Designing a minibinder against a plant protein kinase

An exposed strand edge poses a particular chemical problem: its backbone offers hydrogen bonds, but a partner must also suit the side chains around it. Here those form a mixed surface of hydrophobic and charged groups, on a non-specific serine/threonine protein kinase from flowering plants.

Target sequence: MEIKADGKDGSLVLLKQGAEARVFESTFVGRRSIVKERFSKKYRHPTLDSKLTIKRLNAEARCTTKARRLGVCTPALYAVDPILHTLTFEYVEGPSVKDVFLDFGSNGVVGEQMDDIVVQIGDAIGKLHDGGLIHGDLTTSNMLIRDNTNQLVGLIS

Starting binder, 86 residues: DLKESLDEIHEEFRKKDKNLEIVFDPTGDDSVFDVQVRLPDDDDDDDDDDKIYAKIRLERPLDEFSDSEKEELQQIVRRFAERLIQ

The two are predicted to dock like this:
Amino acid sequence: MEIKADGKDGSLVLLKQGAEARVFESTFVGRRSIVKERFSKKYRHPTLDSKLTIKRLNAEARCTTKARRLGVCTPALYAVDPILHTLTFEYVEGPSVKDVFLDFGSNGVVGEQMDDIVVQIGDAIGKLHDGGLIHGDLTTSNMLIRDNTNQLVGLIS
Amino acid sequence: DLKESLDEIHEEFRKKDKNLEIVFDPTGDDSVFDVQVRLPDDDDDDDDDDKIYAKIRLERPLDEFSDSEKEELQQIVRRFAERLIQ
Repeated sequence: MEIKADGKDGSLVLLKQGAEARVFESTFVGRRSIVKERFSKKYRHPTLDSKLTIKRLNAEARCTTKARRLGVCTPALYAVDPILHTLTFEYVEGPSVKDVFLDFGSNGVVGEQMDDIVVQIGDAIGKLHDGGLIHGDLTTSNMLIRDNTNQLVGLIS
Repeated sequence: DLKESLDEIHEEFRKKDKNLEIVFDPTGDDSVFDVQVRLPDDDDDDDDDDKIYAKIRLERPLDEFSDSEKEELQQIVRRFAERLIQ
């Protein structure tokens, strides 16, 4: 496994692997981080594959930057590595909105907290829409609530 | 100062590859800075989506970095430079 994320040797911990990417936990310059690595497509010519993968990395980085400039709270982007095909993001501590909603009524999640989260979701969607960002899969499982706050953090992908 | 350290790394790697650039680029927000490591085409050509460069985005004021964090950042920049010139 070619793993070495920039920042610290041997500190990558695999969190999730999907069809197009895998996600690690790591540390970046003293802060917990998420490293997302996009896979190469072996059925493509290597030069074409590299160009397309870099194009997708750059597009994801630009979307993150634009969302944050529109006032939508997202994980901060720490680094882009075009050779390893990785993006490094802030690690956001906290549950998904889905998990918070499933815990309602069972574990003491109060209605005021839920109402505030719903307002934040609507506000984020409105800001993205007004800024022209298309997002087809913002769901409660793609949004986090930052620990010790009620702050919504959207995962833009 | 971190910028001086990055300039020293830049000069070290220019001896290995004359085209390598290391650029410190404030983004307009006082606490957000980019450090880019890149191999630009001689003629620039244009197509930003196709350019190959590594980027670090710092969302922390420079005076909040410890000495060990500054050293780690320099090592990351060196690794980016090494990968790009291979």

All structures and binding outcomes here come from computation, and none has been measured. Each design changes the incumbent, meaning the best binder so far.

At the start, the binder's third strand pairs with target Tyr78 and Val80. The acidic loop before it reaches target Lys55, Asn58 and Arg62, and the loop after it meets target Val29, Arg31 and Arg68. The binder's second helix lies across target Phe28, Val29 and Asp81.

The first design makes K55I and R57T in the pairing strand, and is predicted to bind less strongly than the incumbent. Both positions keep their backbone hydrogen bonds, to target Val80 and Tyr78 respectively, but Ile55 lacks the lysine's packing against Val80. The binder's helix also loses contacts with target Val29 and Ile83. Neither change can be blamed alone.

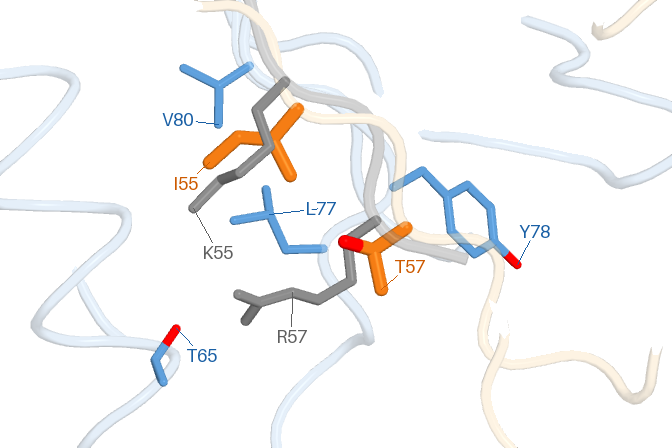
K55I and R57T beside target Tyr78 and Val80, with old side chains gray, new ones orange and target residues blue. Only one of the repeated predictions is pictured each time, with dashes for its possible hydrogen bonds; the discussion ignores those that don't recur across predictions.

For A54W in the strand and E69D in the helix, the predicted outcome is a loss. Binder Ala54 only grazed the target, whereas tryptophan hydrogen-bonds to target Asp81 and presses against Pro82 and Ile83. Binder Asp69 still meets target Val29. However, binder Phe80, Arg83 and Leu84 all lose packing contacts, which suggests that the big ring crowds the helix away.

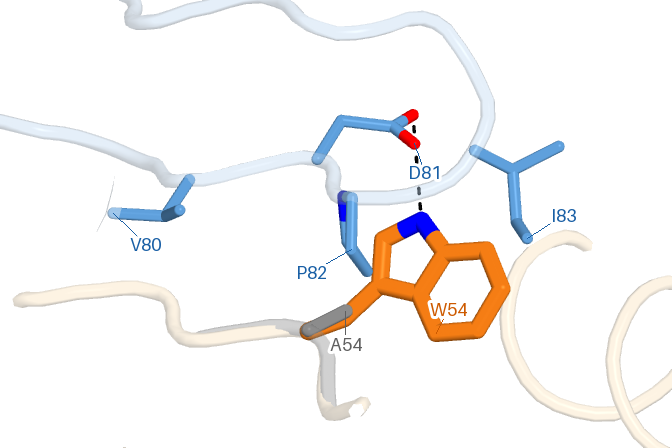
A54W with target Asp81, Pro82 and Ile83.

With Y53E and K55I, both in the strand, modelled binding is stronger, and this design becomes the incumbent. Position 53 only brushes the target, before and after. This time binder Ile55 keeps both the backbone bond and the packing with target Val80, a natural partner for a branched hydrophobic side chain. Binder Glu59 also gains contact with target Ala76 and Tyr78. Since K55I has appeared in a weaker design too, the credit belongs to the pair.

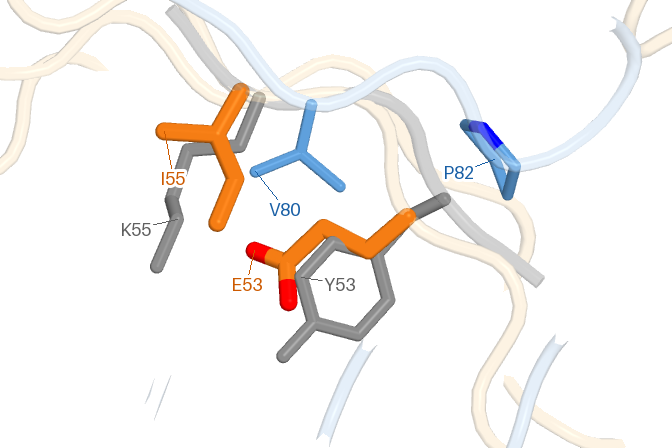
Y53E and K55I near target Val80 and Pro82.

The helix changes I76T and R83I bring a large decrease in predicted binding. Binder Thr76 still touches target Phe28. Binder Arg83 formed salt bridges with target Asp6 and Asp81 and lay against Ile83 and Leu84; isoleucine retains only the Ile83 contact, and the binder shifts position. Removing the charge that complements those aspartates is a plausible cause, though it is not tested alone.

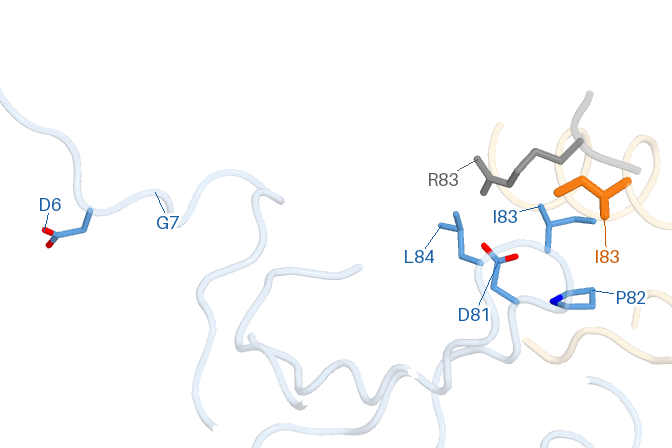
R83I with target Asp6, Asp81, Ile83 and Leu84.

R79K, in the same helix, amounts to a neutral change in the prediction. The arginine skimmed target Asp6 and Gly7, and the lysine skims Asp9. The charge is conserved and neither side chain makes a firm contact, so little seems to be at stake.

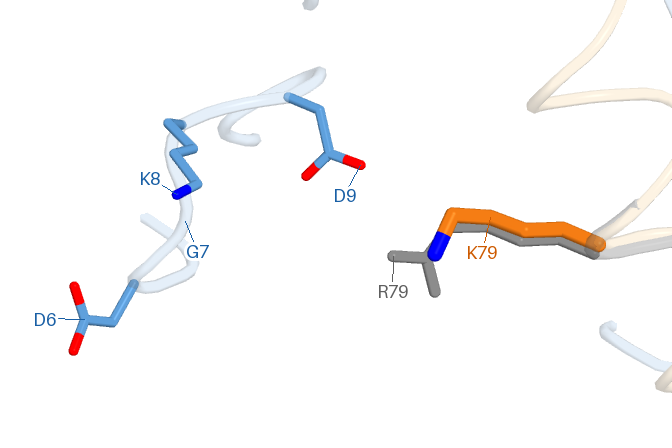
R79K near target Asp6, Gly7 and Asp9.

The design with A54I and R57Q in the strand behaves as a weaker binder in the model. Binder Ile54 adds target Asp81 to the alanine's contact with Pro82, but binder Ile52 leaves that proline for target Ile83. Binder Gln57 keeps the backbone bond to target Tyr78 and loses the arginine's hydrogen bond to Thr65. As with tryptophan, extra bulk at 54 may displace its neighbours, though either change could be responsible.

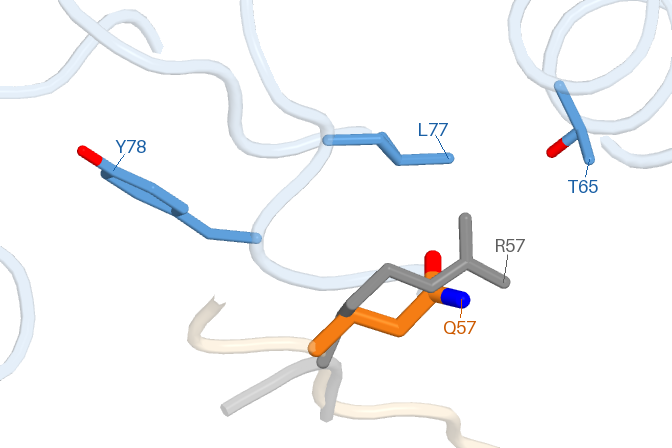
R57Q with target Thr65, Leu77 and Tyr78.

D47E in the acidic loop and I56Q in the strand are predicted to bind far less strongly than the incumbent. Binder Glu47 loses the aspartate's salt bridge to target Lys55, and Gln56 gives up the isoleucine's packing against target Phe28. The binder shifts, and its Asp49 lets go of target Asn58 and Arg62. A polar amide is probably a poor match for the phenyl ring, but two anchors have gone together.

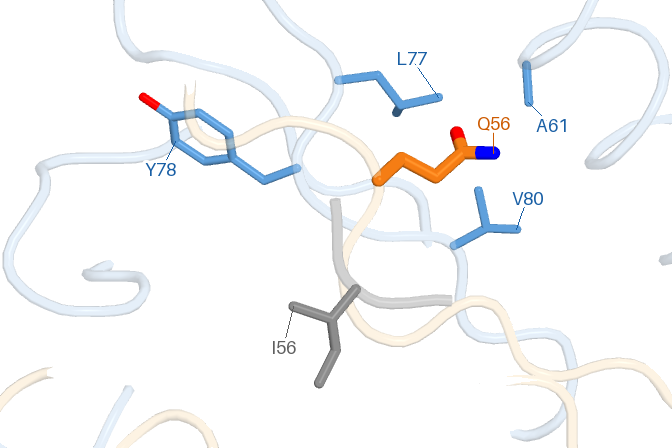
I56Q near target Tyr78 and Val80, with the old binder laid onto the new pose.

The computed outcome of R57D in the strand and F80E in the helix is a large loss. Binder Asp57 finds a salt bridge with target Arg68, but its backbone no longer pairs with Tyr78. Binder Glu80 loses the phenylalanine's contact with target Asp81, which a second carboxylate would tend to repel. The binder moves, and its Ile55 also parts from target Val80. One new salt bridge apparently cannot replace the strand pairing.

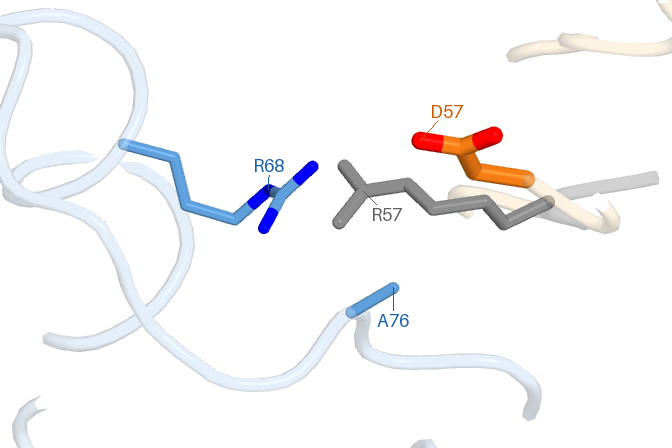
R57D with target Ala76 and Arg68, the old binder overlaid on the new pose.

With D49G and E59L, in the loops at either end of the strand, predicted binding is on par with the incumbent's. Glycine gives up binder Asp49's salt bridge to target Arg62, its backbone bond to Asn58 and its packing with Lys55. Binder Leu59 keeps the contact with target Tyr78 but drops Ala76. Either the aspartate matters less than its contacts imply, or leucine compensates. The incumbent stays.

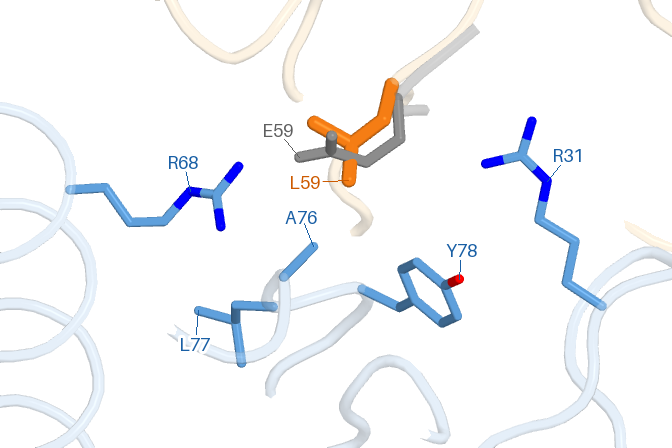
E59L among target Arg68, Ala76 and Tyr78.

The loop changes D49Q and R60P give a decrease in computed binding. Binder Gln49 holds target Lys55 and Asn58 but cannot form the salt bridge to Arg62. Binder Pro60 still touches target Arg31 but loses the arginine's hydrogen bond to the Val29 backbone. Because the glycine design tolerated losing that same salt bridge, suspicion falls on proline, which restricts the loop's backbone.

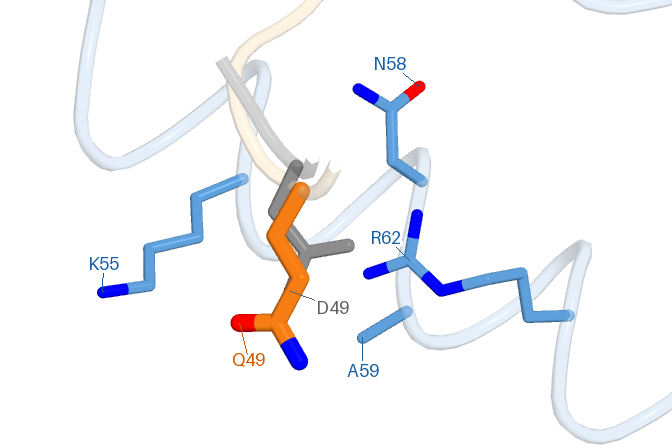
D49Q with target Lys55, Asn58 and Arg62.

E72S, in the helix, comes out neutral in the model. The glutamate touched target Lys8 and Val29 and hydrogen-bonded to the Val29 backbone. Serine keeps only the Val29 contact, so the longer side chain's other interactions appear dispensable.

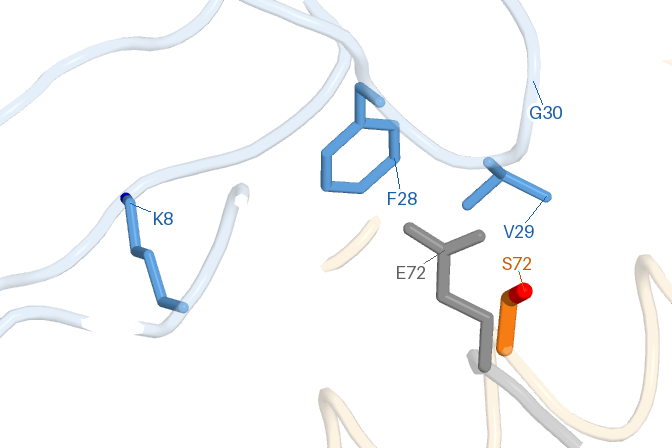
E72S near target Lys8 and Val29.

Reversing the charge with E72R yields a predicted equivalent of the incumbent. Arginine still lies against target Val29 and bonds to the backbone of Asp6 instead, while binder Glu59 gains a salt bridge with target Arg68. Acidic, basic and small polar side chains all seem acceptable at 72.

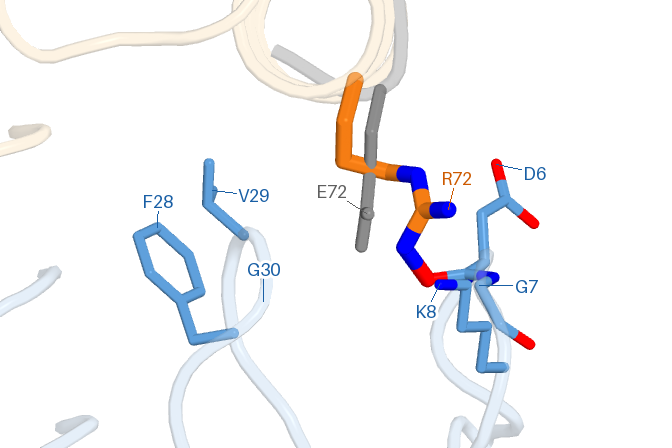
E72R with target Asp6, Lys8 and Val29.

R60Q, in the loop after the strand, is predicted to bind more strongly and becomes the incumbent. Binder Arg60 bonded to the target's Val29 backbone but held its positive charge close to target Arg31. Neutral glutamine hydrogen-bonds to Arg31 instead, and binder Leu58 settles against target Phe28, Val29 and Arg31, although binder Glu59 and Phe65 lose contacts. Replacing repulsion with a hydrogen bond probably explains the gain. Removing the charge may not suffice, since the proline design did that too.

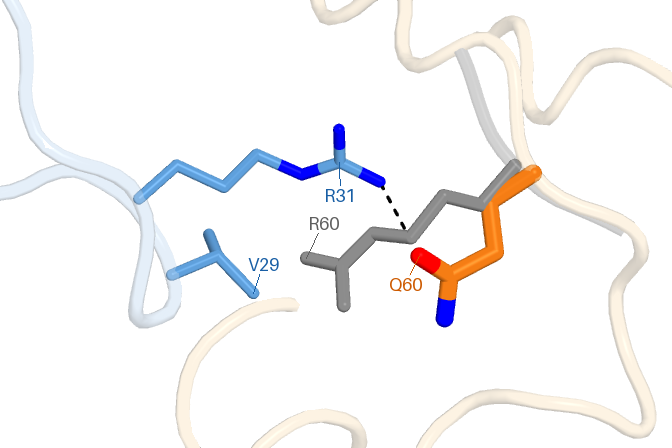
R60Q with target Val29 and Arg31.

For D50E in the acidic loop and I76Q in the helix, the predicted outcome is no change. Either acid at binder position 50 only grazes the target's helix around Asn58. Binder Gln76 rests against target Phe28 as isoleucine did, suggesting that this contact can accommodate a polar side chain.

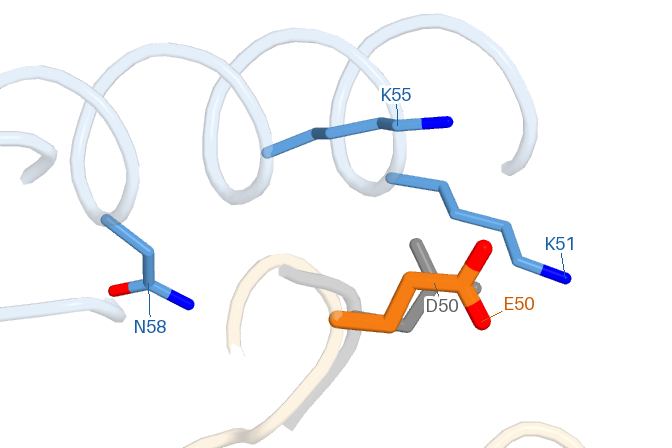
D50E near target Lys51, Lys55 and Asn58.

With A54G in the strand, modelled binding is level with the incumbent's. Losing the methyl group loosens the contact with target Pro82, while binder Phe80 gains one with target Val80. Position 54 thus tolerates shrinking, whereas both designs that enlarged it, each with a second change, fared worse.

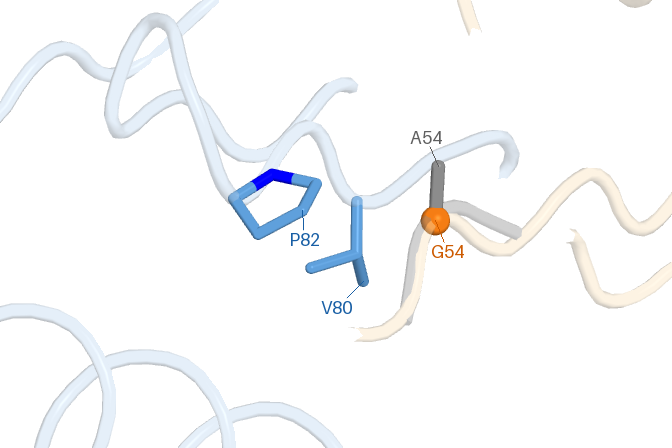
A54G beside target Val80 and Pro82.

D50W in the acidic loop and E53L in the strand produce a decrease in predicted binding. Binder Trp50 lies against target Asn58 and Arg62, where the aspartate had little contact, and neighbouring Asp49 loses its hold on those residues and on target Lys55. Binder Leu53 stays as peripheral as the glutamate. Lost negative charge near a basic helix may matter, but the contacts do not settle it, since the D49G design tolerated similar losses.

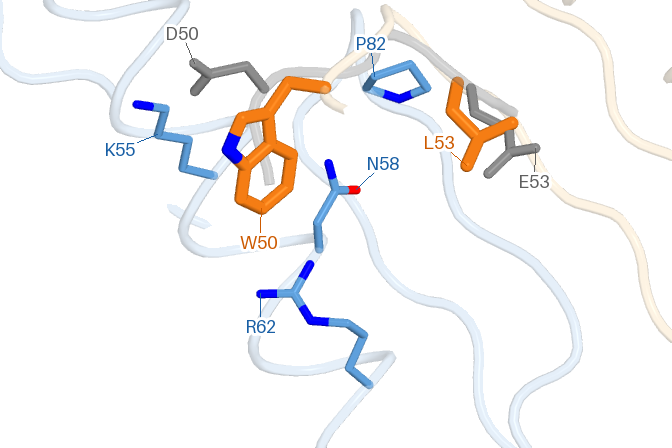
D50W and E53L with target Lys55, Asn58, Arg62 and Pro82.

R57N, in the strand, is a neutral change by prediction. Asparagine keeps the backbone hydrogen bond to target Tyr78, which is also the arginine's only contact in this incumbent. Arginine therefore appears unnecessary here, and losing it need not explain the earlier setbacks involving position 57.

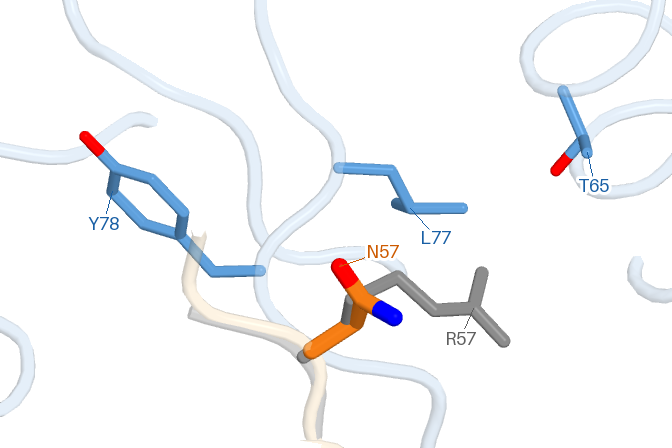
R57N with target Thr65, Leu77 and Tyr78.

The best design overall carries Y53E, K55I and R60Q. It is predicted to bind more strongly than the starting binder, and its interface is modelled with confidence.

Final sequence: DLKESLDEIHEEFRKKDKNLEIVFDPTGDDSVFDVQVRLPDDDDDDDDDDKIEAIIRLEQPLDEFSDSEKEELQQIVRRFAERLIQ

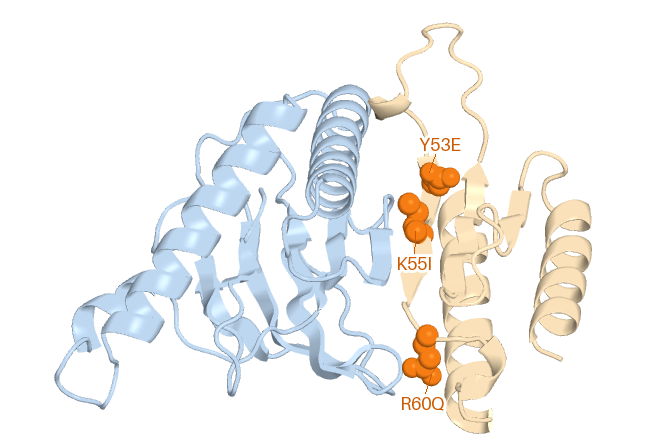
The final complex, with the target pale blue, the binder pale orange and side chains that differ from the start as orange spheres.

The predictions favor a binder whose positions 55 and 57 keep their backbone pairing with target Val80 and Tyr78. Isoleucine suits 55 when accompanied by Glu53, and either arginine or asparagine serves at 57. Binder Ile56 and Leu58 provide hydrophobic cover for target Phe28, and position 54, beside target Pro82, is best kept small. Opposite target Arg31, the clearest single preference is for a neutral hydrogen-bonding glutamine at 60.

In the helix, the predictions favor keeping Phe80 and Arg83 against target Asp81, while 72 accepts varied side chains, 76 tolerates glutamine and 79 lysine. The acidic loop complements target Lys55 and Arg62, although Asp49 is not indispensable. Paired changes give more tentative warnings: avoid bulk at 50 or 54, proline at 60, a polar residue at 56, acids at 57 and 80, and loss of the positive charge at 83. All three of the largest predicted losses come with a shift of the binder, so the predictions favor preserving its position over gaining any one new contact.